The target is an HPt domain-containing protein from Spirosoma.

Target sequence: MTNVARELRVTGAGGGDPTERYQLLDIQFLTELYGDDKEYAACMLETFVDSVLPEFAVIHEQIQAQRWADVHPAIHKLRPTVLMVGLTHLEASLILLESLLFKQDQADRINAIWQDFYTTLQSQHPLLEAEWQRYLTTPNL

Starting binder sequence: SSEELQRIVREGLIKISQENKVKFRALRDELRRLIAELAGGGEDKEELEAIAHEILKPHALGVDDEVIDFHRAVS

Co-folded model of the target and the binder:
Amino acid sequence: MTNVARELRVTGAGGGDPTERYQLLDIQFLTELYGDDKEYAACMLETFVDSVLPEFAVIHEQIQAQRWADVHPAIHKLRPTVLMVGLTHLEASLILLESLLFKQDQADRINAIWQDFYTTLQSQHPLLEAEWQRYLTTPNL
Amino acid sequence: SSEELQRIVREGLIKISQENKVKFRALRDELRRLIAELAGGGEDKEELEAIAHEILKPHALGVDDEVIDFHRAVS
């Protein structure tokens, strides 16, 4: 890493390209979804945290119990909600899980992919909250 | 292709978000009007606003079942 790159990280608070201040969120997609309606966007995040995140824990238990008939519709519903909070980097894992849930004898693959997804989401939760707070308080200019 | 399907789904979500935003604003404006009539600027306004917020919250996420059905059909 060069001195210029190091200097930008040290001094870059509040002055640079807004998309460069986000490591997790797909800001271009969020801007296309919500425009300048930060009130609507805030309610979307609150609904995700309050109503959607608990469903991940339910799905986790259902996967542990191999209740595939309950898991598939839950994953299908989950995919658009993950995208709408800007976590587009997680889409491919959910698409793969849905495809495997149509097949027989995929339990080991389903468990592995889900565990990686769930662990990733849990580890990213603090950064999700921080970046969403930044998004909600930063004008779209 | 898989990338093309992802693009179509994301464009669909953008369209649905714009439609839901209109419905959300209409509901929010109606709730604000009702609060102004009921509270009259009184001390129960904060309680009424908290209730309105809880009513609004589920409408923000309102993913259209038709987009979910479309996504299922092309997957």
């Amino acid at each position: 890493m060069t001195n210029v790159a190091r200097e930008l990280r040290v001094t870059g608070a509040g002055g640079g390209d807004p998309t460069e201040r986000y490591q997790l969120l797909d800001i271009q997609f969020l801007t296309e979804l919500y425009g300048d309606d930060k009130e609507y966007a805030a309610c979307m995040l609150e609904t995700f945290v309050d109503s959607v995140l608990p469903e991940f824990a339910v799905i986790h238990e259902q996967i542990q119990a191999q209740r595939w008939a309950d898991v598939h519709p839950a994953i299908h519903k989950l995919r658009p909600t993950v995208l709408m909070v800007g976590l587009t980097h997680l889409e491919a894992s959910l698409i793969l899980l849905e495809s495997l849930l149509f097949k027989q004898d995929q339990a080991d693959r389903i468990n592995a992919i889900w565990q990686d997804f769930y662990t990733t989401l849990q580890s990213q939760h603090p950064l999700l909250e921080a970046e969403w707070q930044r998004y909600l308080t930063t004008p779209n200019l | 292709s898989s990338e093309e399907l992802q693009r179509i789904v994301r464009e669909g979500l953008i369209k649905i978000s714009q439609e839901n935003k209109v419905k959300f604003r209409a509901l929010r404006d109606e709730l604000r009007r009702l609060i102004a009539e009921l509270a009259g600027g009184g001390e129960d306004k904060e309680e009424l606003e908290a209730i309105a917020h809880e009513i609004l919250k589920p409408h923000a996420l309102g993913v259209d079942d038709e987009v979910i059905d479309f996504h299922r059909a092309v997957s």

Every structure and binding outcome described here is a computational prediction, and none is a measurement.

## Variant 1: R10Q

The binder with R10Q is predicted to underperform the starting design by a wide margin. R10, on the binder's first helix, lies against target F29 and T88 and forms a salt bridge with target E91. With glutamine there, the complex cannot be modelled with confidence, so no new contacts can be read. Glutamine is shorter and uncharged, and probably cannot replace arginine's combination of reach and charge. The starting design remains the current lead.

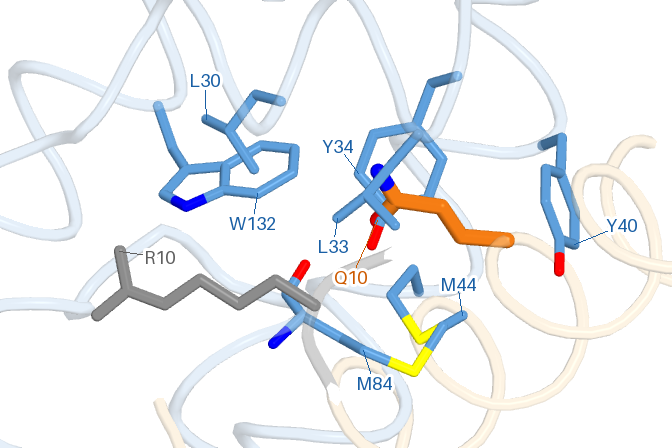
R10Q laid onto the earlier design's pose, with the old side chain in gray, the new one in orange and target residues, including L33, Y34 and M84, in blue. In every panel, a dashed line is a polar contact in that particular model; only those that persist from model to model count as bonds in the text.

## Variant 2: S17D

There is reason to expect that S17D makes binding to the target much weaker. S17, further along the first helix, rests against target L33 and hydrogen bonds to its backbone. The aspartate variant yields no reliable binding arrangement. A plausible cause is that a larger, negatively charged group fits poorly beside a leucine, where it would have to shed water without a compensating charge. The swap is dropped.

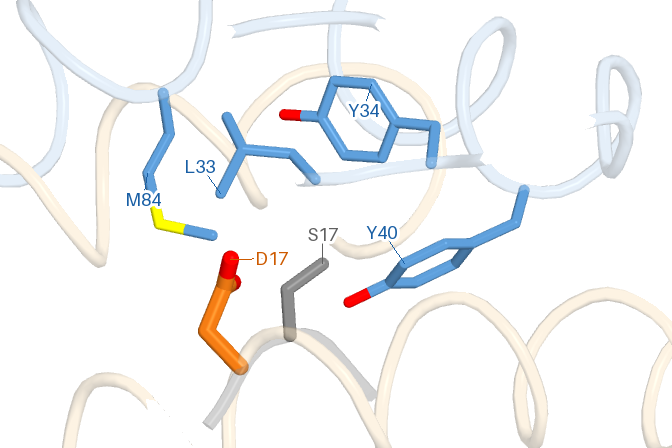
S17D laid onto the earlier design's pose, with target L33, Y34, Y40 and M84.

## Variant 3: A60P

The predicted binding verdict for A60P is steady. A60, on the binder's second helix, touches target Y40, C43 and M44, and its backbone hydrogen bonds to Y40. Proline sits against target T47 and T81 instead. Elsewhere, binder P58 picks up target Y40 and C43, binder K21 leans on target Y34, and binder L61 loses target T47. The interface appears to rearrange, trading old contacts for others of similar worth, and the current lead stays.

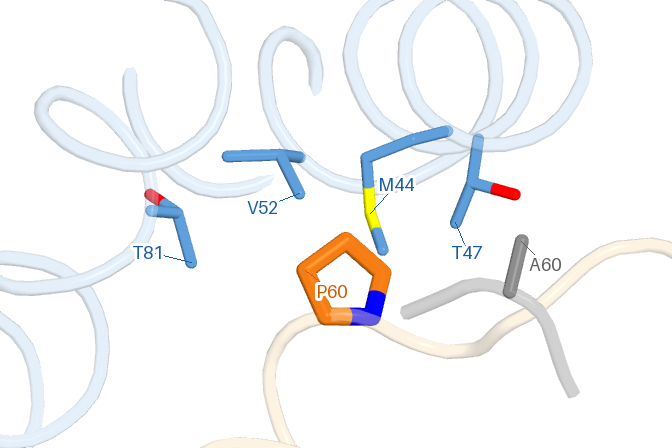
A60P with the old binder laid onto the new pose, showing target M44, T47, V52 and T81.

## Variant 4: I14K

The I14K variant is likely to bind the target less avidly than the current lead. I14, on the first helix, lies against target F29 and E32. Lysine keeps both neighbors and adds a salt bridge to E32, while binder L13 loses touch with target P80. A branched hydrophobic side chain probably covers the F29 ring better than a flexible charged one, and the new ion pair does not seem to repay the loss. I14 is kept.

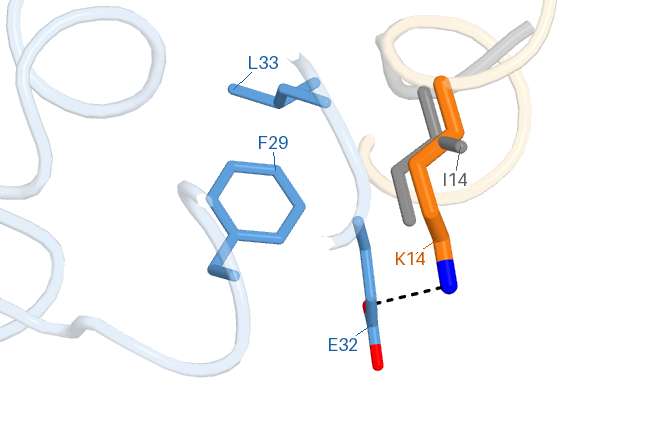
I14K beside target F29, E32 and L33.

## Variant 5: F24Y

Computed scoring of F24Y against the target places it below the current lead. F24, on the first helix, nestles against target Y40 and C43, and tyrosine does the same, so the contacts do not explain the decline. The added hydroxyl makes no hydrogen bond to the target and may be costly to tuck in. F24 is kept.

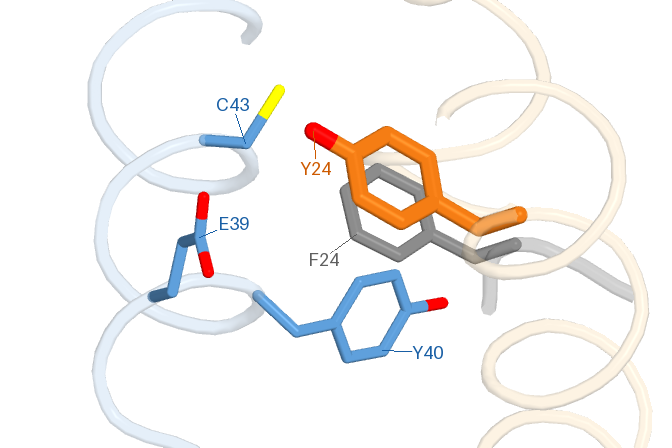
F24Y beside target E39, Y40 and C43.

## Variant 6: R10A

When R10A is applied, contact with the target is expected to weaken sharply. Alanine has neither the length to cover target F29 and T88 nor the charge to pair with target E91, and again the complex cannot be placed with confidence. Together with R10Q, this suggests that arginine is an anchor, though neither swap separates the value of its charge from that of its length. R10 stays.

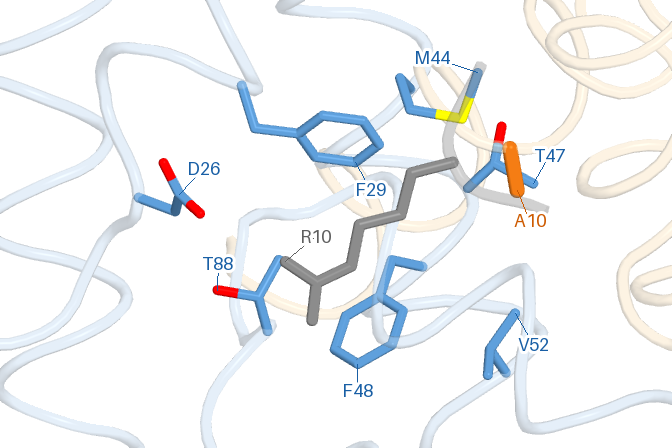
R10A laid onto the earlier design's pose, with target residues including D26, F29 and T88.

## Variant 7: K57M

The binder with K57M is predicted to outbind the current lead by a wide margin. K57, on the second helix, lies along target E46, forms a salt bridge with target D50, and hydrogen bonds through its backbone to target T47. Methionine gives up both polar links and settles against target C43, E46 and T47.

Methionine is about as long as lysine but has no charged tip to keep hydrated, which likely lets it lie closer on this stretch of target helix. The D50 salt bridge appears to be worth less than that fit. K57M is carried forward in the new lead.

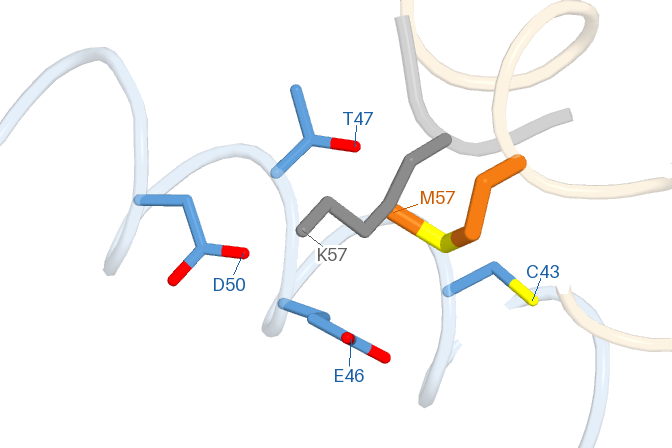
K57M beside target C43, E46, T47 and D50.

## Variant 8: D64F

There is reason to expect that D64F, added to K57M, makes binding much stronger. D64, on the second helix, only grazes target M44, T47 and V52. Phenylalanine engages these fully and also reaches target F48, T81 and M84. Elsewhere, binder S17 gains a hydrogen bond to target Y40 and binder S75 gains one to target H76, while binder V67 loses target P80.

These neighbors of the new ring form a largely hydrophobic pocket between target helices. The gain probably comes both from filling it and from removing a charge poorly suited to it. The current lead now carries K57M+D64F.

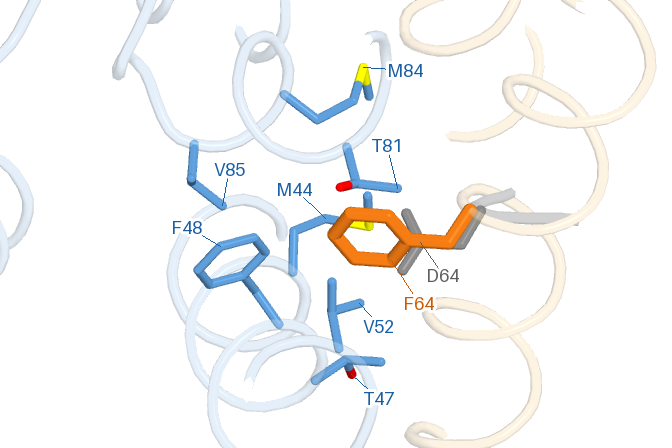
D64F among target M44, T47, F48, V52, T81, M84 and V85.

## Variant 9: K21Q

For K21Q, the modelled binding verdict is steady. In the current lead, K21 on the first helix touches target D37 and Y40, without a salt bridge to the aspartate. Glutamine keeps Y40, lets go of D37 and hydrogen bonds to the backbone of target Y34. The exchange looks even, suggesting that lysine's charge adds little here. The swap is not adopted.

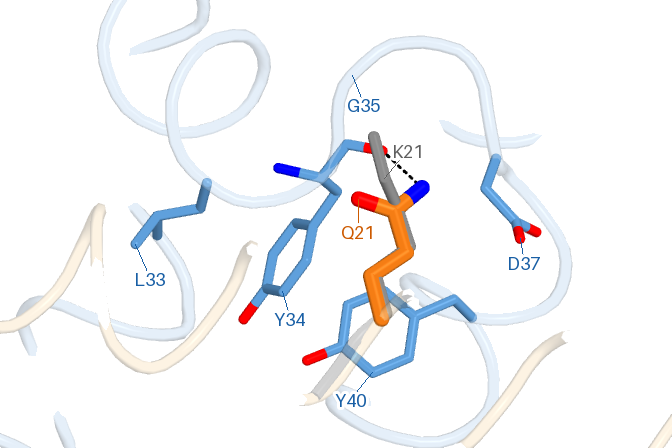
K21Q beside target Y34, G35, D37 and Y40.

## Variant 10: H71F

The H71F variant is likely to bind the target about as well as the current lead. H71, late in the second helix, hydrogen bonds to the side chain and backbone of target H76 and rests against target H76, R79 and P80. Phenylalanine covers the same residues without the hydrogen bonds, while binder L13 gains target F29 and binder V67 regains target P80. A flat ring may be the main requirement, or the added nonpolar contact may offset the lost bonds. H71 stays.

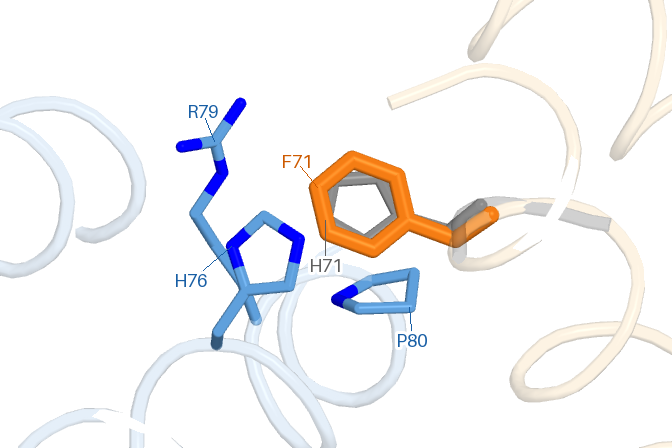
H71F beside target H76, R79 and P80.

## Variant 11: S17A

Computed scoring puts S17A level with the current lead. Alanine loses serine's hydrogen bonds to target Y40 and to the backbone of target L33, but still touches L33 and keeps the bond from its own backbone to Y40. Elsewhere, binder A60 gains target T47, binder V67 gains target P80, and binder H71 trades a hydrogen bond to target H76 for one to target R79.

The hydroxyl seems dispensable. Set beside S17D, which was tried on the starting design, this suggests that the position needs a small, uncharged residue. The current lead is unchanged.

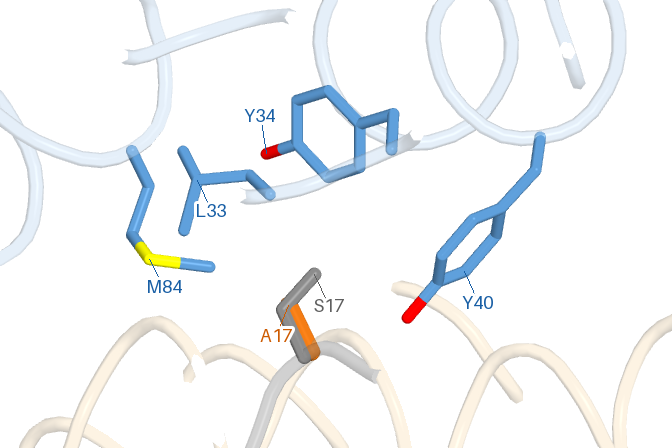
S17A beside target L33, Y34, Y40 and M84.

## Variant 12: R32H

When R32H is applied, the predicted strength of binding is unchanged. R32, on the first helix, forms a salt bridge with target E39, which the shorter histidine only brushes. In the current lead, binder R28 also pairs with E39, which may make this bridge redundant. R32 is retained.

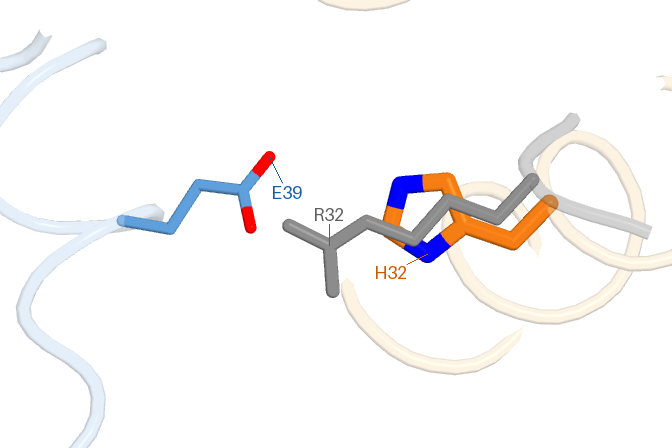
R32H beside target E39.

## Variant 13: Q18K

The binder with Q18K matches the current lead in predicted binding. Q18, on the first helix, hydrogen bonds to the backbone of target E32. Lysine loses that bond and only skims target E32 and L33, forming no salt bridge, while binder H71 gains a hydrogen bond to target R79. The glutamine's bond probably contributes little, as is common where water can take over. The swap is set aside.

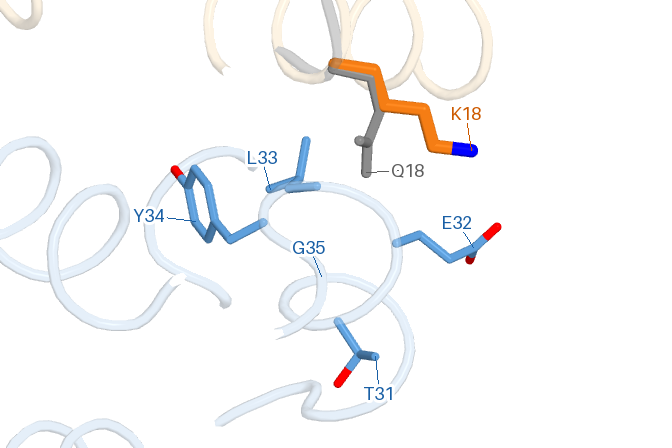
Q18K beside target T31, E32, L33, Y34 and G35.

## Variant 14: K21S

There is reason to expect that K21S makes binding neither stronger nor weaker. Serine still touches target Y40 but no longer reaches target D37. As with glutamine, giving up the charge and the D37 contact has no evident cost, and a long side chain now looks unnecessary too. The current lead stays.

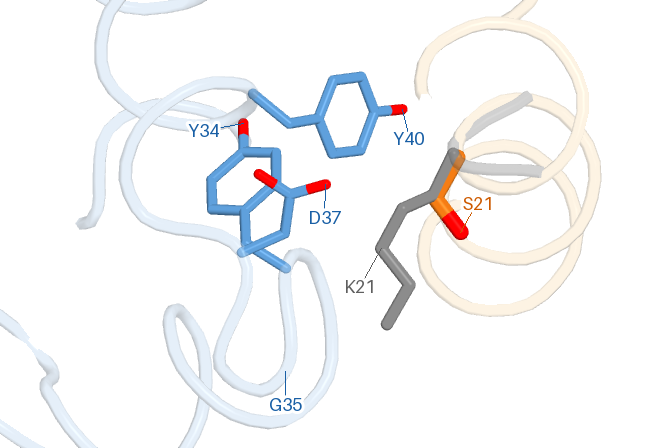
K21S beside target Y34, G35, D37 and Y40.

## Variant 15: N20G

The computed verdict on N20G is that binding holds steady. N20, on the first helix, has only glancing contact with target Y40, as does glycine. Nearby, the backbone of binder K21 gains a hydrogen bond to Y40, and binder F24 reaches target E39. The asparagine seems to offer the interface little, and glycine, which tends to destabilize helices, brings no net benefit. N20 is kept.

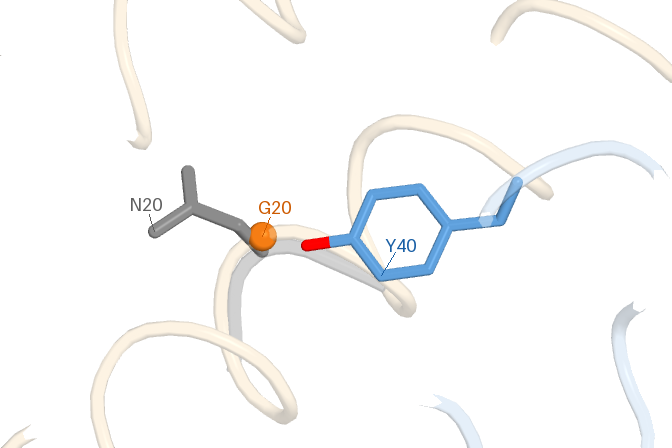
N20G beside target Y40.

## Variant 16: K21A

The K21A variant is likely to bind about as avidly as the current lead. Alanine keeps the contact with target Y40 and loses the one with target D37. Glutamine, serine and alanine all fare like lysine, so touching Y40, which even a methyl group manages, may be all this position contributes. The swap is not adopted.

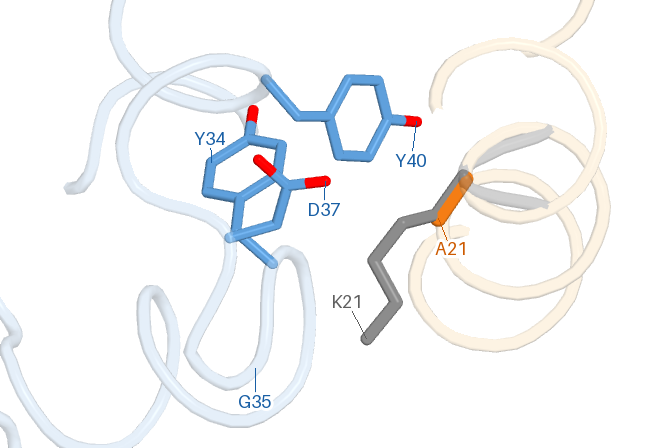
K21A beside target Y34, G35, D37 and Y40.

## The final design

The best design overall is K57M+D64F. It is predicted to bind far better than the starting design, and its interface is modelled with confidence.

Final binder sequence: SSEELQRIVREGLIKISQENKVKFRALRDELRRLIAELAGGGEDKEELEAIAHEILMPHALGVFDEVIDFHRAVS

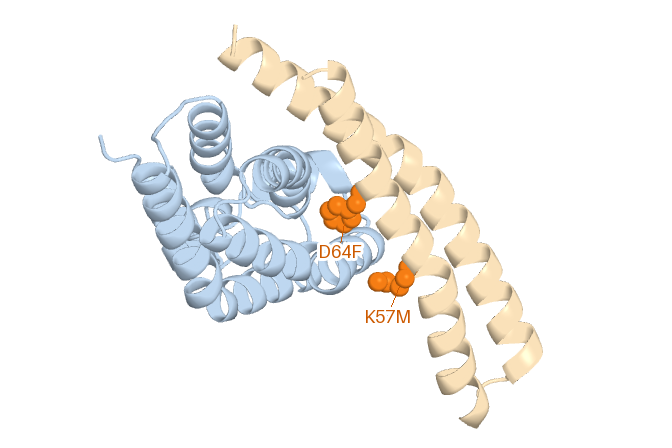
The whole final complex, with the target in pale blue, the binder in pale orange and the side chains changed by K57M+D64F as orange spheres.

## What this target wants

On the binder's second helix, the predictions favor hydrophobic side chains: phenylalanine at 64 to fill the pocket lined by target M44, T47, F48, V52, T81 and M84, and methionine at 57 against target C43, E46 and T47. Each replaces a charged residue, with a large predicted gain.

On the first helix, they favor arginine at 10, spanning target F29 and T88 and pairing with E91. They also favor isoleucine at 14 against target F29, a small neutral residue at 17 against target L33, and phenylalanine at 24 against target Y40 and C43. Binder positions 18, 20, 21, 32, 60 and 71 tolerate the swaps tried, without gaining from them. Other contacting binder residues, such as L13, R28 and L61, were not varied, so their importance is untested.

The predictions argue against shortening and neutralizing R10, placing charge at 14, 17, 57 or 64, and adding a hydroxyl at 24. Apart from the R10 anchor, they favor a close hydrophobic fit over extra salt bridges or hydrogen bonds.